The target is a bacterial nuclear transport factor 2 family protein.

Target sequence: MSKIEDDAACRDLAIRALRALDERDYDHVAASFDSDGIWERGGVELTGPAAVKGALEKRPPDLETRHITSNMTVDFTSNDLATVRYNLLAYAQTATQAYHLHAIFDATDQVLRDGECWRFSRRSVVASFATLG

Starting minibinder sequence: MSEKEKNYLKEVLRFSILDVKKAEEEFEKFLEKNPEIPEEEIEELKEIFGKFFEYLYKKLDKGDVRYPTPEKEEVLKEMIKELEKI

All structures and binding effects described here, however plausible, are computed rather than measured.

The first variant carries F15I. In the binder's first helix, Phe15 lies against the target's Ala127, Ser128 and Phe129. The prediction flags a possible loss of affinity. The variant cannot be placed reliably on the target, so its contacts are unknown, but a branched isoleucine probably covers this stretch less well than a flat ring. The starting design remains the template, the best design so far and the basis for the next variant.

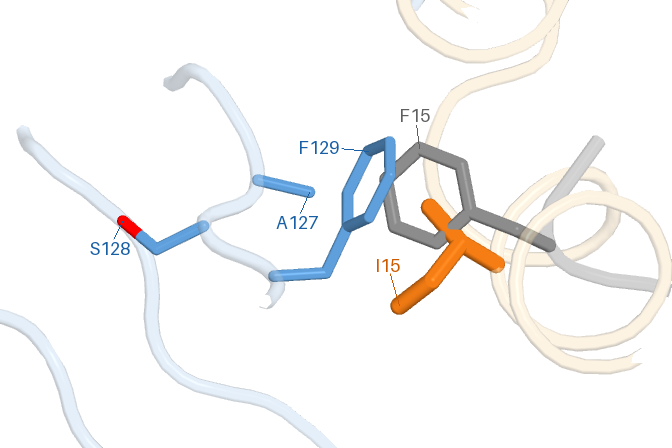
F15I beside target Ala127, Ser128 and Phe129, with the old side chain gray, the new one orange and the target's residues blue. Here and below, any dashes link polar atoms that lie close in one sampled model; the discussion ignores those that don't recur across predictions.

D19M replaces Asp19, a binder loop residue that rests on target Ala127 and hydrogen bonds to its backbone. After this substitution, predicted affinity is lower, and no dependable bound structure emerges. Methionine lacks the carboxylate oxygens that readily accept a hydrogen bond, which may explain the loss.

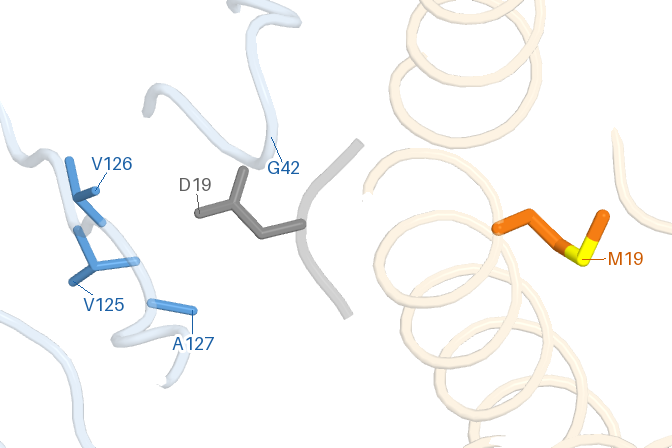
D19M overlaid on the template's pose, near target Val126 and Ala127.

F15Y adds a hydroxyl to the binder ring that covers target Ala127, Ser128 and Phe129. Once it is made, the modelled interaction is undermined and the binder's placement becomes uncertain. An aromatic ring alone seems insufficient: the hydroxyl may lack room or a polar partner. Phe15 stays.

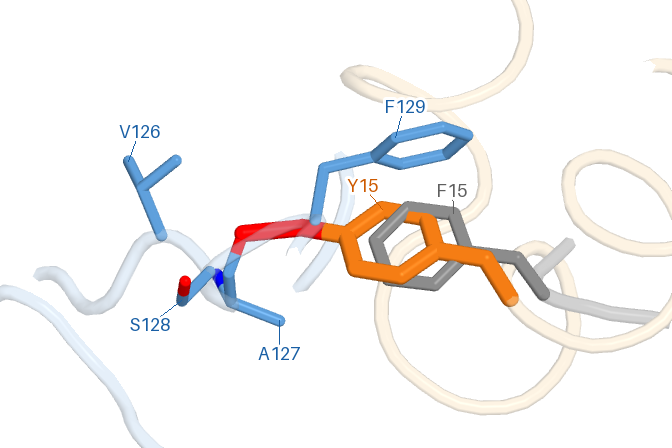
F15Y beside target Ala127, Ser128 and Phe129.

Next comes Y57E, in the binder's third helix, where Tyr57 leans on target Val44. Predicted binding is diminished, and the template is unchanged. There is no trustworthy structure to inspect, but a charged glutamate is probably a poor replacement for a broad ring against a nonpolar valine.

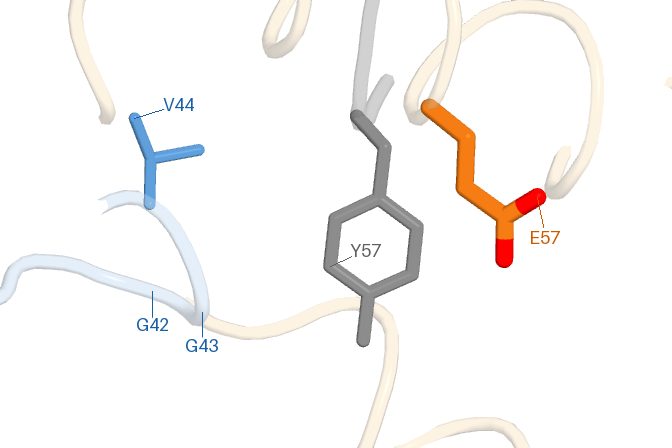
Y57E near target Gly42, Gly43 and Val44.

One turn along the same helix, D61K changes an aspartate that only grazes target Val44. This binder is a stronger predicted hit than the template. Lys61 now rests against Val44, plausibly because its long hydrocarbon stem reaches the valine while its charged tip can stay in water. D61K is carried forward.

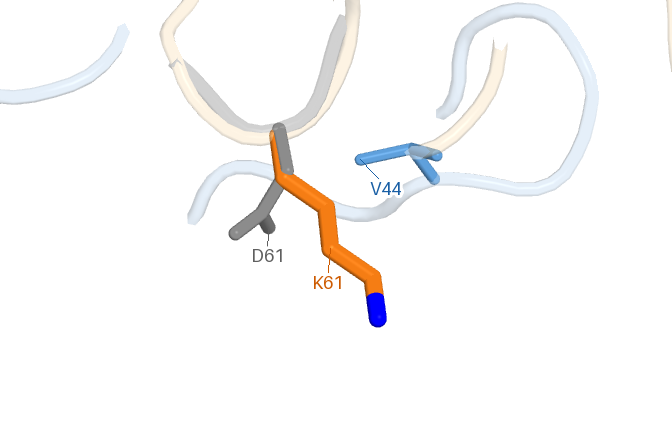
D61K beside target Val44.

V12L lengthens a side chain in the binder's first helix that touches target Phe129. The prediction flags a possible affinity gain. Leu12 has the same partner, so the benefit may come from a snugger fit of the longer side chain against the ring. The template now holds D61K+V12L.

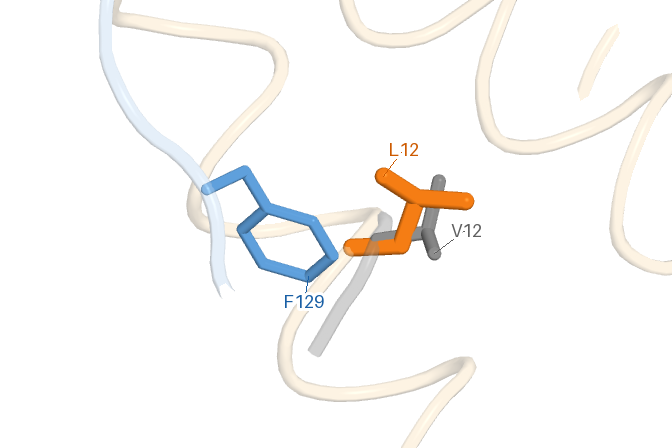
V12L beside target Phe129.

G63E puts a side chain on a binder loop glycine that just brushes target Arg41, Ala55 and Lys58. After the substitution, computed affinity is about the same. Glu63 lies against Lys58 and makes a backbone hydrogen bond to Arg41. Binder Leu60 also engages Arg41, and binder Asp64 reaches target Trp39. However, binder Glu11 leaves target Phe129, and binder Leu18 leaves target Phe105 and Ala127. The gains and losses may cancel, and the template keeps Gly63.

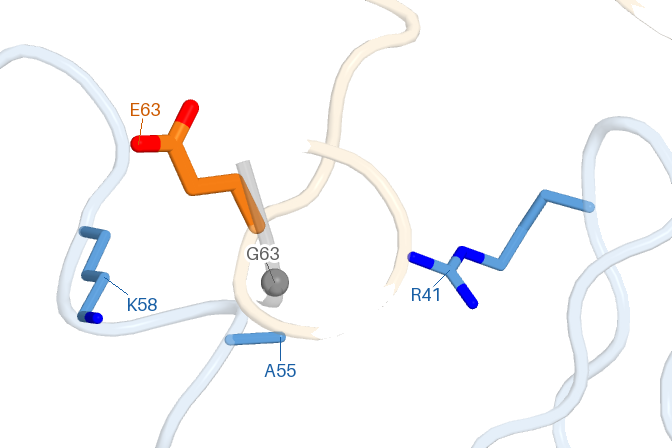
G63E near target Arg41, Ala55 and Lys58.

D19N swaps a carboxylate for an amide where the binder hydrogen bonds to the backbone of target Ala127. With this change, the predicted interaction is severely undermined, leaving no reliable bound arrangement. Asparagine is nearly the same size as aspartate, which suggests that the charge, or the carboxylate's strength as a hydrogen bond acceptor, matters here.

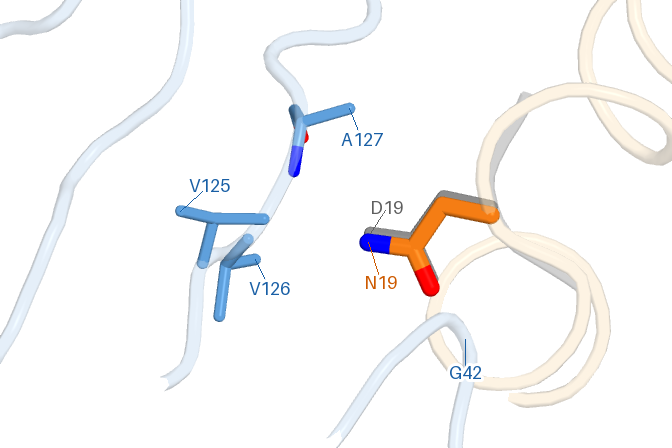
D19N overlaid on the template's pose, near target Val126 and Ala127.

D19M is examined again, now on the D61K+V12L template, where Asp19 still bonds to target Ala127. Predicted binding is greatly diminished, and the complex is again unresolved. The improvements elsewhere apparently cannot make up for removing this polar anchor.

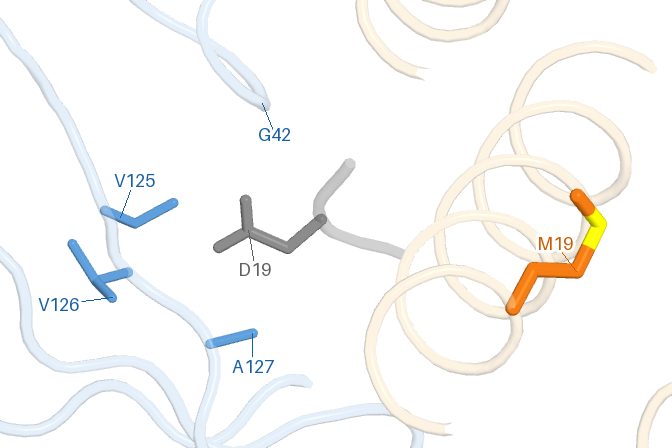
D19M overlaid on the template's pose, near target Gly42, Val125 and Ala127.

L12F places an aromatic ring where binder Leu12 meets target Phe129. The variant is a far weaker predicted hit than the template and has no well-defined position on the target. Since leucine outranks both valine and phenylalanine, the site seems to have a size optimum, with the rigid ring too bulky. Leu12 is retained.

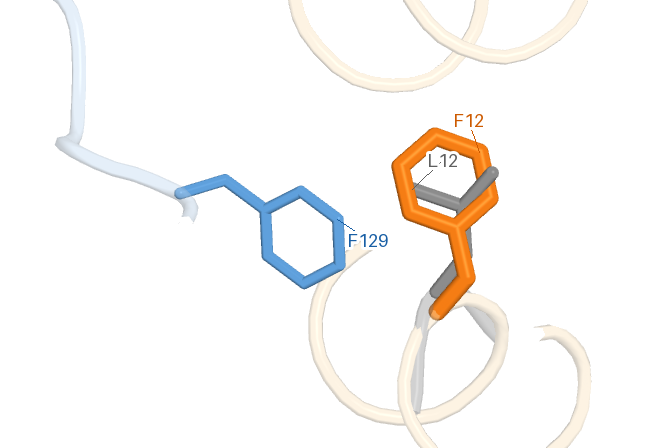
L12F overlaid on the template's pose, beside target Phe129.

K21N alters the binder's second helix, where Lys21 lies across target Gly42 and Gly43. The prediction flags a possible large loss of affinity, and the new contacts cannot be established. Glycines leave the target's backbone exposed, and a long, flexible lysine may cover it better than a short, polar asparagine. Lys21 stays.

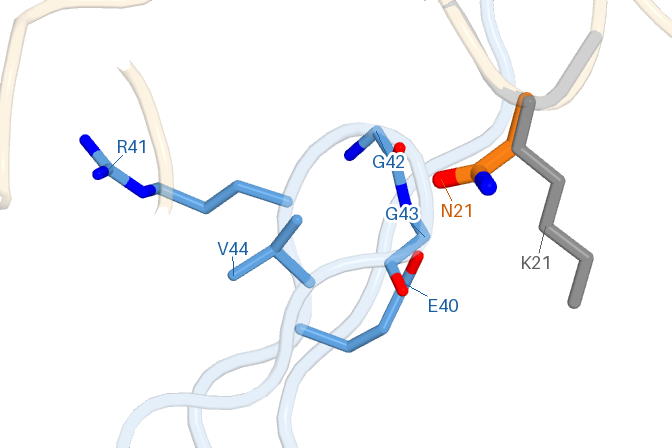
K21N overlaid on the template's pose, near target Gly42 and Gly43.

F15V puts a small side chain in place of the binder ring that spans target Ala127, Ser128 and Phe129. Afterward, predicted affinity is much lower, with no credible docked structure. Valine probably leaves much of this surface uncovered. Together with isoleucine and tyrosine, it points to a need for phenylalanine's particular shape and nonpolar edge.

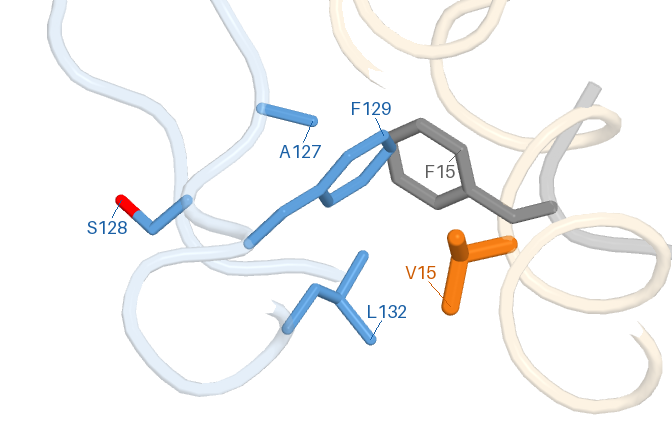
F15V near target Ala127, Ser128, Phe129 and Leu132.

D19V introduces a branched, nonpolar residue at the binder's hydrogen bond to target Ala127. Once it is made, the modelled interaction is sharply weakened and the binding geometry is uncertain. Like methionine, valine offers no good side-chain acceptor, and its branching might also strain the loop. The template keeps Asp19.

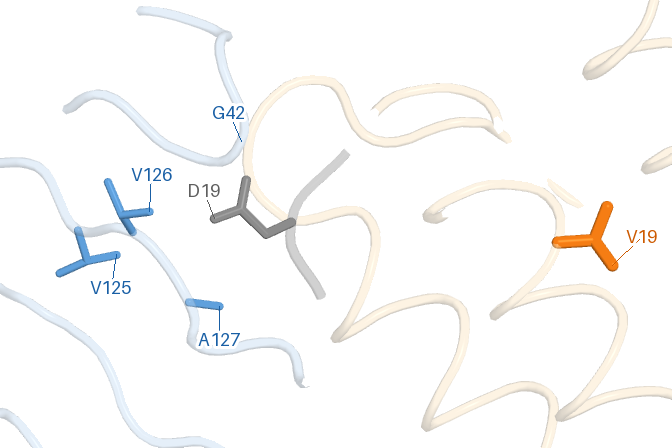
D19V overlaid on the template's pose, near target Val126 and Ala127.

Here E26K reverses the charge of a residue in the binder's second helix that touches target Phe129. Predicted binding is diminished. Lys26 still touches Phe129, binder Lys22 gains contact with target Val126 and a hydrogen bond to the Ala127 backbone, and binder Leu60 gains a backbone hydrogen bond to target Arg41. These contacts do not explain the decline. Glu26 is retained.

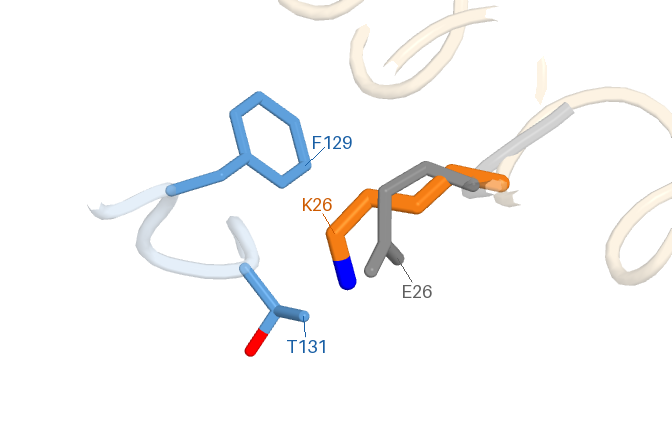
E26K near target Phe129 and Thr131.

Y67V shrinks a binder loop residue that sits against target Leu63, Thr65 and His102. This binder is a weaker predicted hit than the template. Val67 keeps Leu63 and His102 but no longer reaches Thr65. Farther away, binder Val20 and Lys21 lose target Gly42, and binder Glu11 loses target Phe129. The larger tyrosine may help seat the whole binder, and it stays.

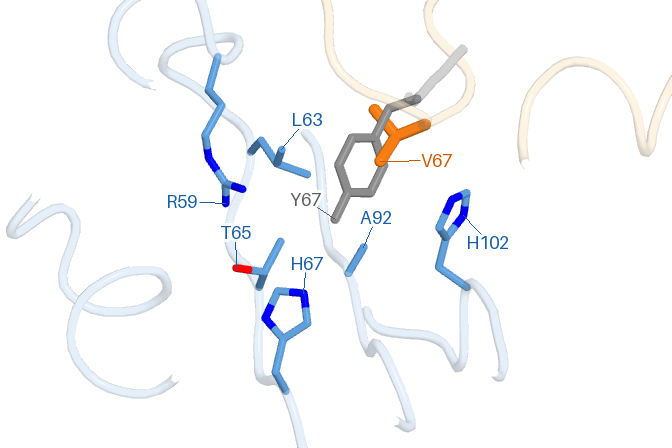
Y67V near target Leu63, Thr65 and His102.

G63M adds a long, nonpolar side chain where binder Gly63 skims target Arg41, Ala55 and Lys58. The prediction flags a possible affinity loss. Met63 reaches target Leu46, Ala51, Gly54, Ala55 and Lys58, while binder Glu11 loses target Phe129. As with glutamate, new local contacts bring no net benefit, perhaps because a side chain here shifts the binder's first helix on the target. Gly63 remains.

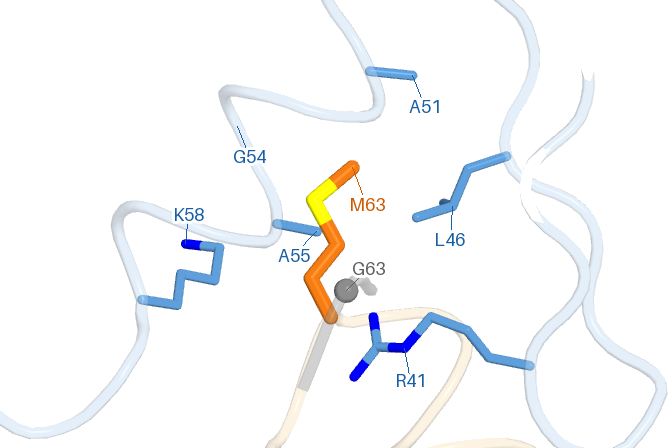
G63M near target Leu46, Ala51, Gly54, Ala55 and Lys58.

L18Y enlarges Leu18, which ends the binder's first helix and nestles among target His102, Ala103, Phe105 and Ala127. After the substitution, computed affinity is far lower, and the binder cannot be positioned with confidence. This largely nonpolar patch on the target's strands probably has too little room for a ring and its hydroxyl. The template keeps Leu18.

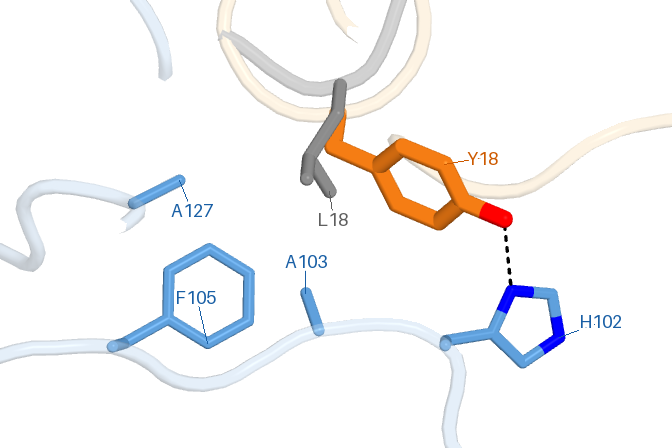
L18Y among target His102, Ala103, Phe105 and Ala127.

R66T shortens a binder loop residue that lies against target Arg41 and Phe105. Once it is made, the predicted interaction is greatly strengthened. Thr66 makes only glancing contact with target Arg41 and His102, and binder Val65 loses target Pro60, so added packing does not explain the gain. Removing a bulky positive residue beside Arg41 may instead relieve repulsion or crowding. R66T joins the template.

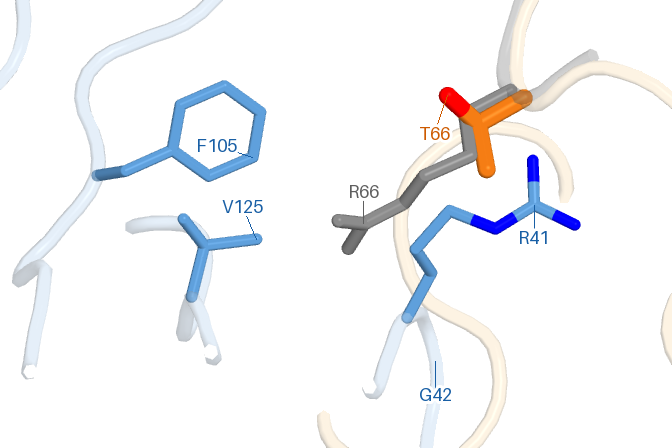
R66T near target Arg41, Gly42, Phe105 and Val125.

K4R exchanges one positive residue for another early in the binder's first helix, where Lys4 hydrogen bonds to the backbone of target Gly133. Predicted binding is essentially unaffected. Arg4 makes no lasting contact with the target, suggesting that this bond to the possibly mobile end of the chain contributes little. The template keeps Lys4.

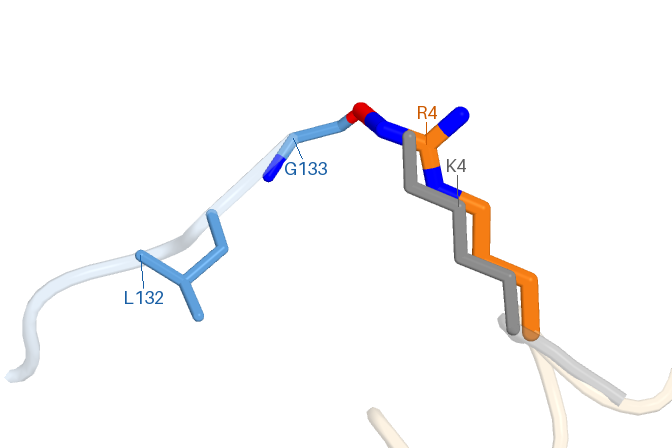
K4R near target Leu132 and Gly133.

The best design overall carries D61K+V12L+R66T. Its predicted binding is far better than that of the starting design, and its interface is modelled with confidence.

Final sequence: MSEKEKNYLKELLRFSILDVKKAEEEFEKFLEKNPEIPEEEIEELKEIFGKFFEYLYKKLKKGDVTYPTPEKEEVLKEMIKELEKI

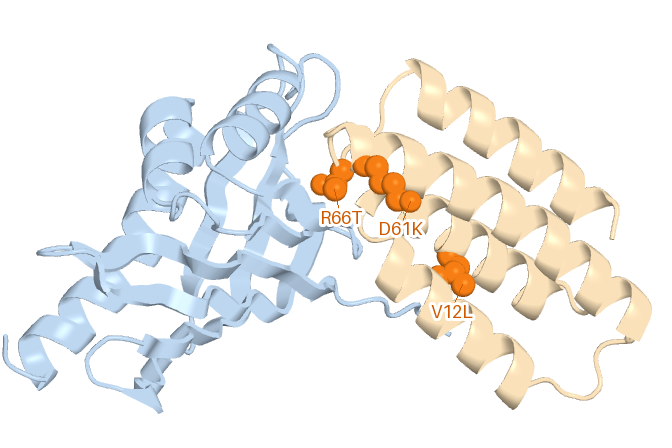
The whole final complex, with the target pale blue, the binder pale orange and the side chains changed by D61K+V12L+R66T as orange spheres.

Against this target, the predictions favor closely fitted nonpolar side chains along the binder's first helix: Leu12 on target Phe129, Phe15 across target Ala127 to Phe129, and Leu18 in the patch around target Phe105. Beside them, they favor Asp19, whose hydrogen bond to the Ala127 backbone appears to anchor the binder's loop. Long or broad side chains suit the surrounding surface, with binder Lys21 over target Gly42 and Gly43, binder Tyr57 and Lys61 on target Val44, and binder Tyr67 against target Leu63 and His102. Near target Arg41, a small, neutral threonine is much preferred to arginine at binder position 66.

The predictions argue against aromatic bulk at binder positions 12 and 18, any of the tested replacements for Phe15 or Asp19, shorter side chains at 21, 57 and 67, and a charge reversal at 26. Position 4 accepts lysine or arginine, while position 63 accepts glycine or glutamate but fares worse with methionine. Extra contacts alone are a poor guide here, and the predicted preference is for side chains whose size and charge suit their target neighbours.